User: What surface does the binder cover on this target, a bacterial DUF433 domain-containing protein?

Target: MTIPRELQNILSSDPDVMGGAICFTDTRIPVDILLDNVAAGTDWDEFYDAYPDLTPEMVKPVLQWENRQARRAMGLELVH

Starting minibinder, 74 residues: MSEHLERILREVAIQYFGKDEEILERVMEVIREIVDKLSPREIALLLKEAFETAETNEERYERFKELVREKLAQ

In silico complex, binder last:
């Protein structure tokens, strides 16, 4: 179970919630839900309407972290 | 209901009922009948309340139907 240090205020795991899946803190929303919706191409208004416990303040840091990982993996953080 | 909205609402239902396909199909049948009457936000909140006020998937499904009837009567 590995929650990135910079996301530990936003994501957590509780064995009594969703079988211990990594969820947004104080919700039953696994972070996988966000990632799957991004991959599928979602309408953000519909997404936030269906998940009223989520806010852009919670979602944006996860997306930014994901972007940084992808850039590191592909070497896109290097100028030149 | 669009394919995209159906996918999202099924994800919301899985949040509360798990991947129990039999219950999920029954829940989705109810959702399809009411999507023109209640917003996705309202549906999500009723699913959440059903989860919080009952214990088994069968009880939560019956509770969800009860909550839907009460909401539509308002």
């Amino acid at each position: 179970m590995t929650i990135p240090r910079e996301l530990q205020n936003i994501l957590s795991s509780d064995p009594d919630v969703m079988g211990g899946a990594i969820c947004f803190t104080d919700t039953r929303i696994p972070v996988d839900i966000l990632l799957d919706n991004v991959a599928a191409g979602t309408d953000w208004d519909e997404f936030y309407d269906a998940y009223p416990d989520l806010t852009p303040e919670m979602v944006k840091p996860v997306l930014q972290w994901e972007n940084r990982q992808a850039r590191r993996a592909m070497g896109l953080e290097l100028v030149h | 209901m669009s394919e995209h909205l159906e996918r999202i609402l099924r994800e919301v239902a899985i949040q509360y009922f798990g991947k129990d396909e039999e219950i999920l199909e029954r829940v989705m049948e109810v959702i399809r009948e009411i999507v023109d009457k209640l917003s996705p936000r309202e549906i999500a909140l009723l699913l959440k309340e059903a989860f919080e006020t009952a214990e088994t998937n069968e009880e939560r499904y019956e509770r969800f139907k009860e909550l839907v009837r009460e909401k539509l009567a308002q």

Reply: Binder helices 1 and 3 cover a patch of helices and loops. It includes the target's nonpolar Ile33, Ala50 and Pro52, polar Asn37, Thr42 and Tyr51, acidic Glu46, Asp49 and Asp53, and basic Arg28. All structures and binding changes here come from computation, not experiment. Each round is compared with the parent, the best design so far.

User: What does K48R do in the binder's helix 3?

Reply: Predicted affinity is about the same, so the parent stays. Lysine and arginine both form a salt bridge with the target's Asp53, and either positive charge seems to serve.

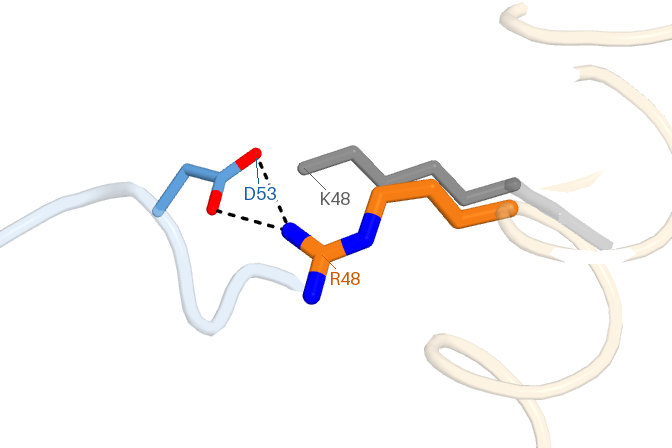
K48R beside the target's Asp53, with the old side chain gray, the new one orange and target residues blue. These views use one predicted model apiece and draw its polar contacts as dashes; the discussion ignores those that don't recur across predictions.

User: And Y16L, in helix 1?

Reply: Predicted affinity is higher, making this the parent. Tyr16 rests against the target's Arg28, whereas leucine has no lasting contact. Elsewhere, binder Ile8 and Ala44 gain contact with the target's Ala50, while binder Gln15 loses its packing against Arg28 and binder Arg41 a backbone hydrogen bond to Asp49. The benefit may come from this resettling.

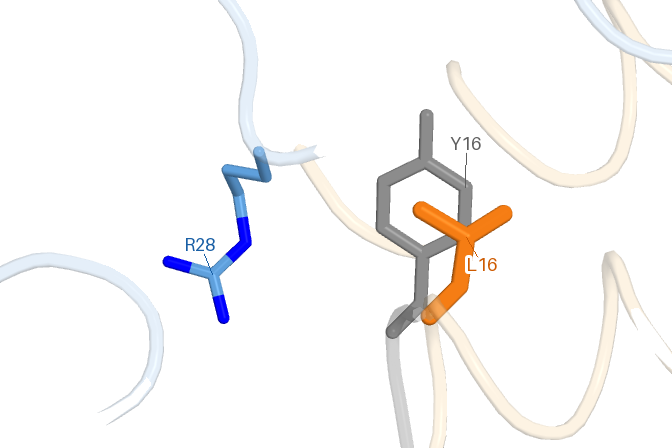
Y16L near the target's Arg28.

User: What about E11K?

Reply: It gives much lower predicted affinity. In helix 1, Glu11 lies against the target's Ile33 and hydrogen-bonds to Asn37 and Tyr51. With lysine, the binder cannot be placed reliably. Reversing the charge probably spoils a site suited to an acidic group.

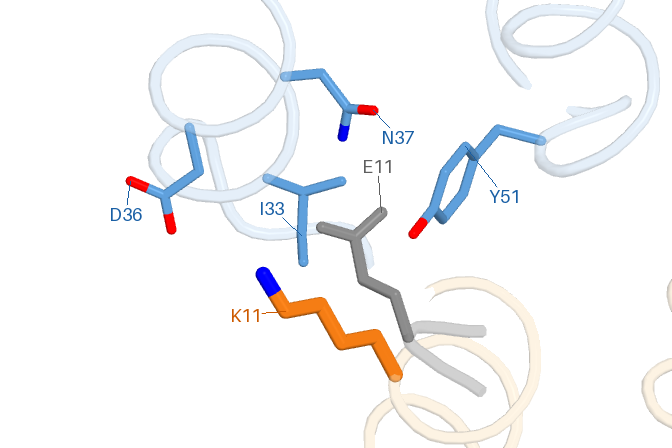
E11K with the target's Ile33, Asp36, Asn37 and Tyr51.

User: How does I8V/E11D/V12L/Q15H fare?

Reply: Predicted affinity is far lower. Besides altering Glu11, this changes Ile8 and Val12, which cover the target's Ala50, and Gln15, which hydrogen-bonds to the backbone of the target's Arg28. No dependable arrangement emerges, and none of these helix 1 mutations can be blamed individually.

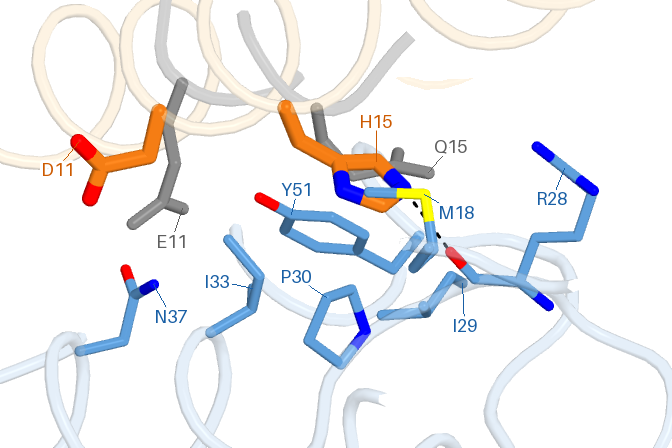
Q15H and E11D near the target's Arg28, Ile33, Asn37 and Tyr51.

User: And E11S/R41S?

Reply: The pair has much lower predicted affinity. Binder Arg41, in helix 3, lies over the target's Asp49 and Pro52. Two short serines may fail to reach what the long side chains touch, though the new binding mode is uncertain.

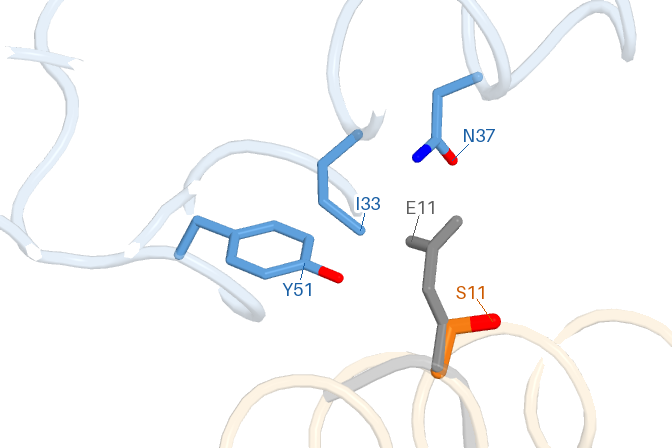
E11S laid onto the parent's pose, with the target's Ile33, Asn37 and Tyr51.

User: What happens with R7H/E11L?

Reply: Predicted affinity is far lower, with no trustworthy placement. Binder Arg7 and Glu11 both hydrogen-bond to the target's Asn37. Histidine has less reach and leucine's side chain cannot hydrogen-bond, so Asn37 may lose its partners.

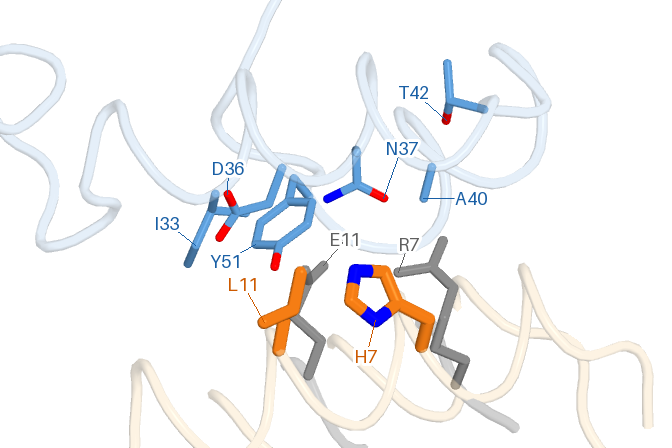
E11L and R7H around the target's Ile33, Asn37, Thr42 and Tyr51.

User: What about I8S/P40H?

Reply: Much lower predicted affinity results, and the complex is poorly defined. Serine removes the nonpolar bulk Ile8 sets against the target's Ala50. Histidine replaces Pro40 of helix 3, which only grazes the target's Asp49. Either could be responsible.

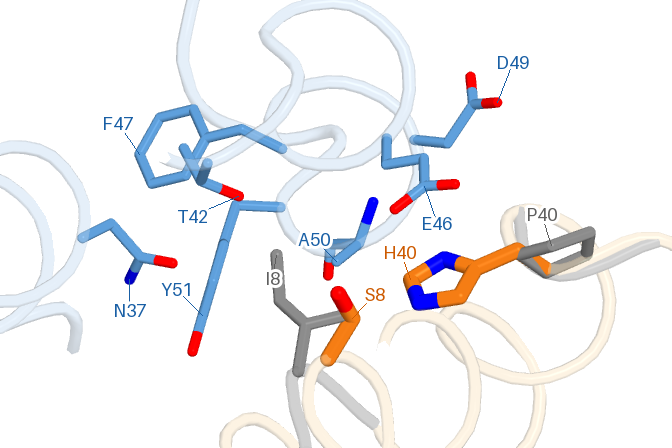
I8S and P40H laid onto the parent's pose, near the target's Glu46, Asp49 and Ala50.

User: And A44S, in helix 3?

Reply: Predicted affinity is essentially unchanged. Serine keeps alanine's contact with the target's Ala50 and adds a hydrogen bond to its backbone, while binder Arg7 gains one to the target's Gly41 backbone. New bonds may merely replace bonds to water. The mutation is not kept.

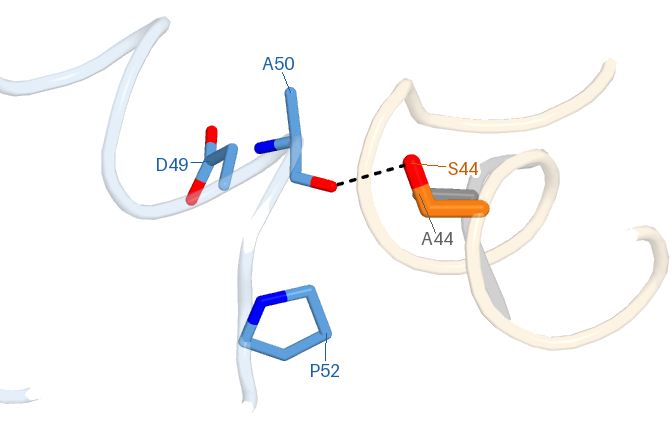
A44S beside the target's Asp49, Ala50 and Pro52.

User: What does P40Y do?

Reply: It leaves predicted affinity far lower. A large ring replaces a proline that just brushes the target's Asp49, and the binder has no clear position. The old contact is too slight to explain this.

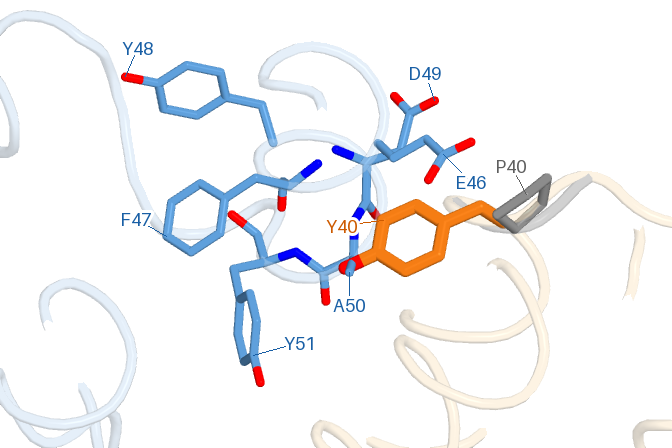
P40Y laid onto the parent's pose, near the target's Glu46, Asp49 and Ala50.

User: How about V12I/K48R?

Reply: Predicted affinity is much lower, without a reliable model of the complex. Val12 fits against the target's Ala50 and Tyr51, and Lys48 pairs with Asp53. Since K48R alone is neutral in the starting design, suspicion falls on isoleucine crowding a snug site.

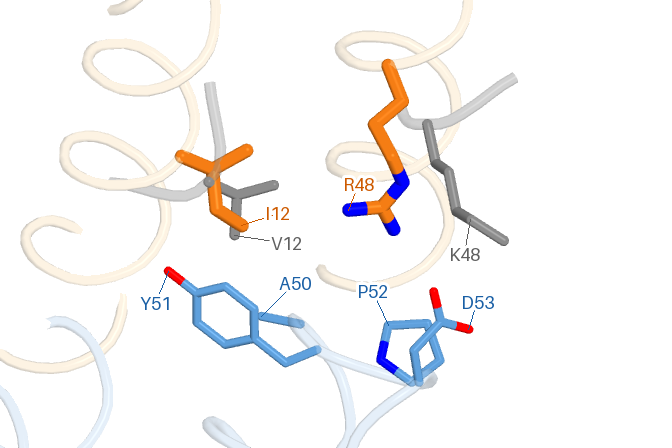
V12I and K48R with the target's Ala50, Tyr51, Pro52 and Asp53.

User: And H4K/L45F?

Reply: Here predicted affinity is lower. His4 in helix 1 touches the target's Thr42 and hydrogen-bonds to Glu46, while Leu45 in helix 3 meets Pro52. The variant's placement is uncertain, so the effects of the new charge and the larger ring stay unresolved. The parent still carries only Y16L.

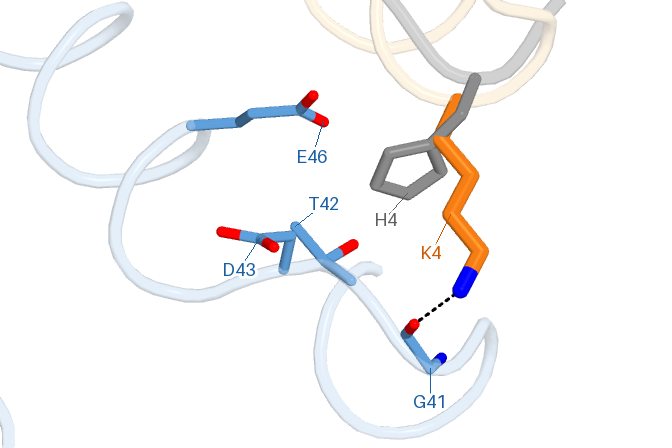
H4K near the target's Thr42 and Glu46.

User: What comes of L16Y/K19H/P40Y/A44S?

Reply: Predicted affinity is higher, and all four mutations carry forward. Restored Tyr16 leans on the target's Arg28, as Gln15 does again. Tyr40 hydrogen-bonds to the target's Glu46 and spreads over Glu46, Asp49 and Ala50. Ser44 bonds to Ala50's backbone and touches Pro52, while binder Ile8 shifts from Ala50 to Glu46. Loop position 19 has no persistent contact either way. P40Y alone is harmful and A44S neutral, so their value apparently depends on the surrounding residues.

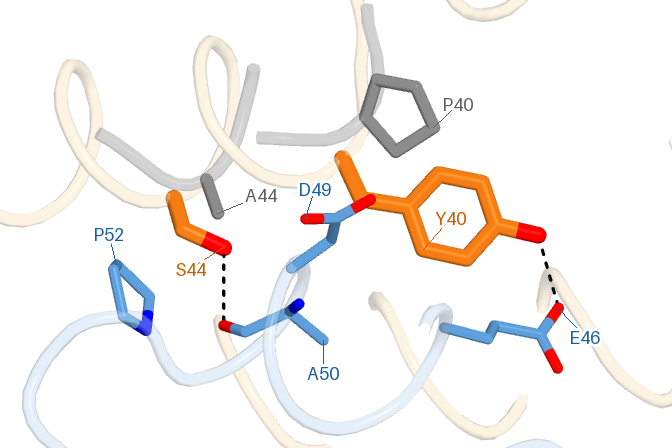
A44S and P40Y against the target's Glu46, Asp49, Ala50 and Pro52.

User: What about R41H?

Reply: Predicted affinity is far lower. Arg41 lies along the target's Asp49, their backbones hydrogen-bonded, and histidine yields no credible placement. It could in principle make the same backbone bond, so arginine's length or charge probably matters beside this acidic stretch.

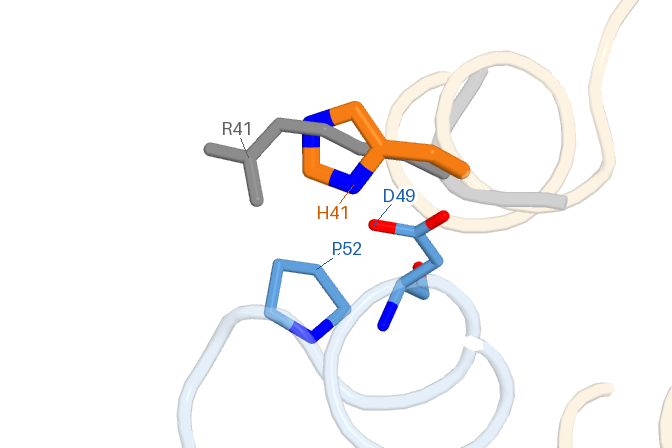
R41H near the target's Asp49 and Pro52.

User: And H4R/E11Q?

Reply: That combination has much lower predicted affinity. Arg4 forms a salt bridge with the target's Glu46 but gives up histidine's Thr42 contact. Gln11 still touches Ile33, without the hydrogen bonds to Asn37 and Tyr51. Binder Arg7 also loses a bond to Thr42, and Ile8 its Glu46 contact. The salt bridge seemingly cannot offset the other changes.

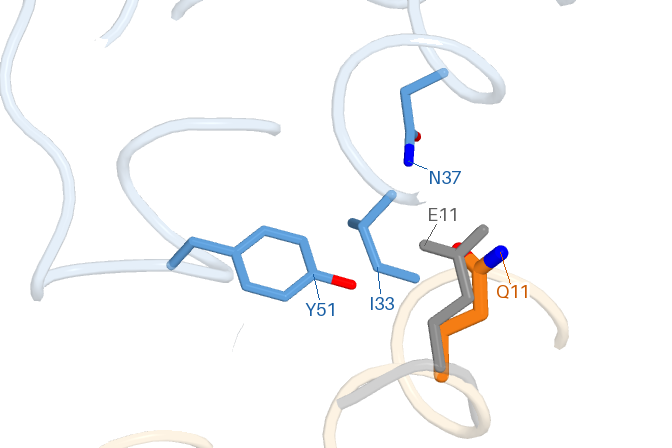
E11Q with the target's Ile33, Asn37 and Tyr51.

User: How does E11D/E25D do?

Reply: Predicted affinity is higher, giving a new parent. Asp11 keeps the contact with the target's Ile33 but drops both hydrogen bonds, and binder Arg7 loses its bonds to Asn37 and Thr42. Position 25, in helix 2, has no regular target contact before or after. The contacts do not explain the gain. Since Gln11 loses the same bonds, negative charge may matter more than they do, though neither substitution is tested alone.

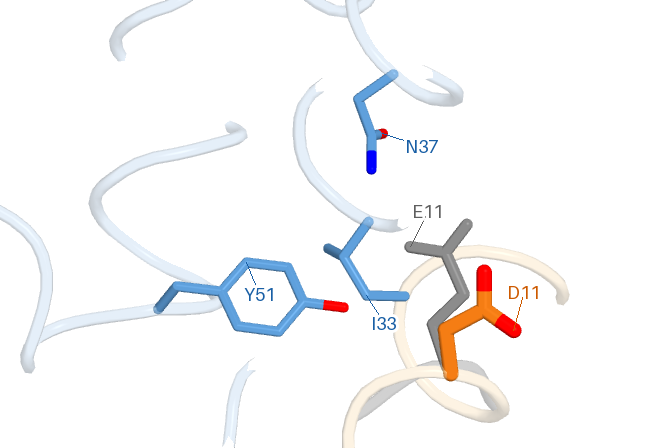
E11D with the target's Ile33, Asn37 and Tyr51.

User: What about H4W/R7M/I14F/F51M?

Reply: Predicted affinity is far lower, and the binder's position is unclear. His4 gives way to a bulky ring at the target's Thr42 and Glu46, and helix 3's Phe51 no longer offers its ring to Arg28. Binder Arg7 and Ile14 only skim the target, near Asn37 and Met18 respectively. The causes cannot be separated.

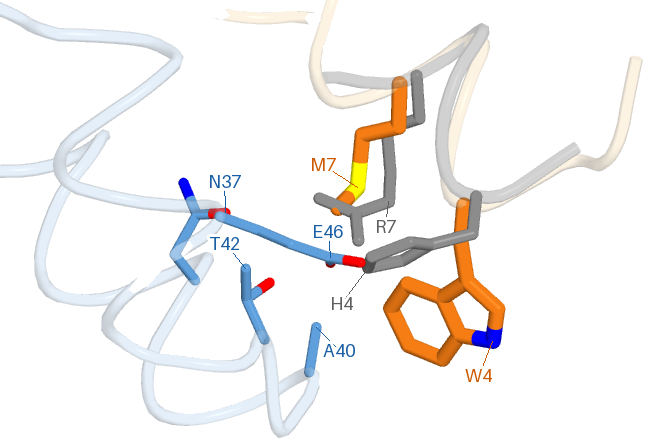
H4W and R7M near the target's Asn37, Ala40, Thr42 and Glu46.

User: And H4Q/L5K?

Reply: This pair brings higher predicted affinity and is kept. Gln4 retains the hydrogen bond to the target's Glu46 but not the Thr42 contact, and binder Arg41 gains a backbone hydrogen bond to Asp49. Neither Leu5 nor Lys5 consistently touches the target. Lysine might complement the acidic surface from a distance, but the credit belongs to the pair.

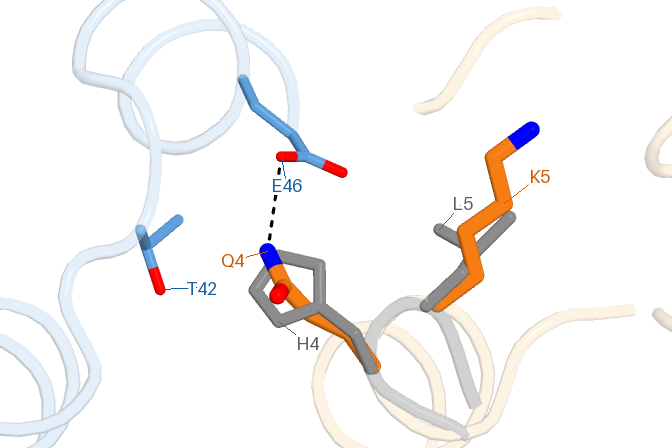
H4Q and L5K near the target's Thr42 and Glu46.

User: Which design is best overall?

Reply: That one, carrying H4Q/L5K/E11D/K19H/E25D/P40Y/A44S relative to the start. Its predicted affinity is far higher than the starting design's, and its interface is modelled with confidence.

Final sequence: MSEQKERILRDVAIQYFGHDEEILDRVMEVIREIVDKLSYREISLLLKEAFETAETNEERYERFKELVREKLAQ

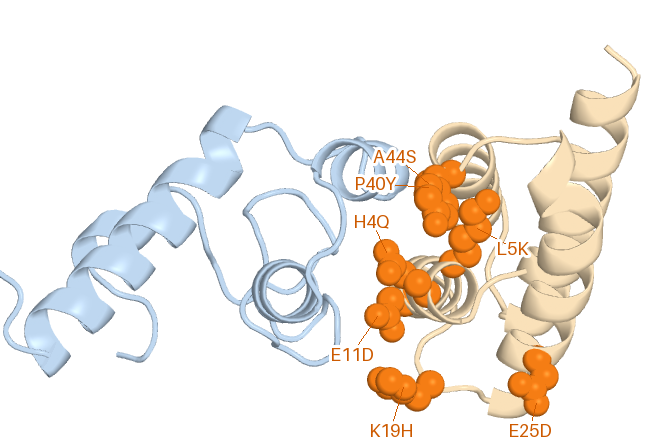
The final complex, with the target pale blue, the binder pale orange and side chains that differ from the start as orange spheres.

User: So what does this target want from a binder?

Reply: In helix 1, the predictions favor a neutral hydrogen-bond donor at position 4 for the target's Glu46, an acidic residue at 11 beside Ile33, and compact valine at 12 against Ala50 and Tyr51. Binder Gln15, Tyr16 and Phe51 flank the target's Arg28, although Leu16 does better in the starting background.

In helix 3, they favor Tyr40 together with its accompanying mutations, Arg41 along the target's Asp49, small Ser44 at Ala50's backbone, Leu45 against Pro52, and a positive charge at 48 for Asp53.

They argue against lysine at 11, histidine at 41 and introducing Tyr40 alone. Less certainly, since the evidence comes from combinations, they disfavor uncharged residues at 11, smaller ones at 8, larger ones at 12, and positively charged or very bulky ones at 4.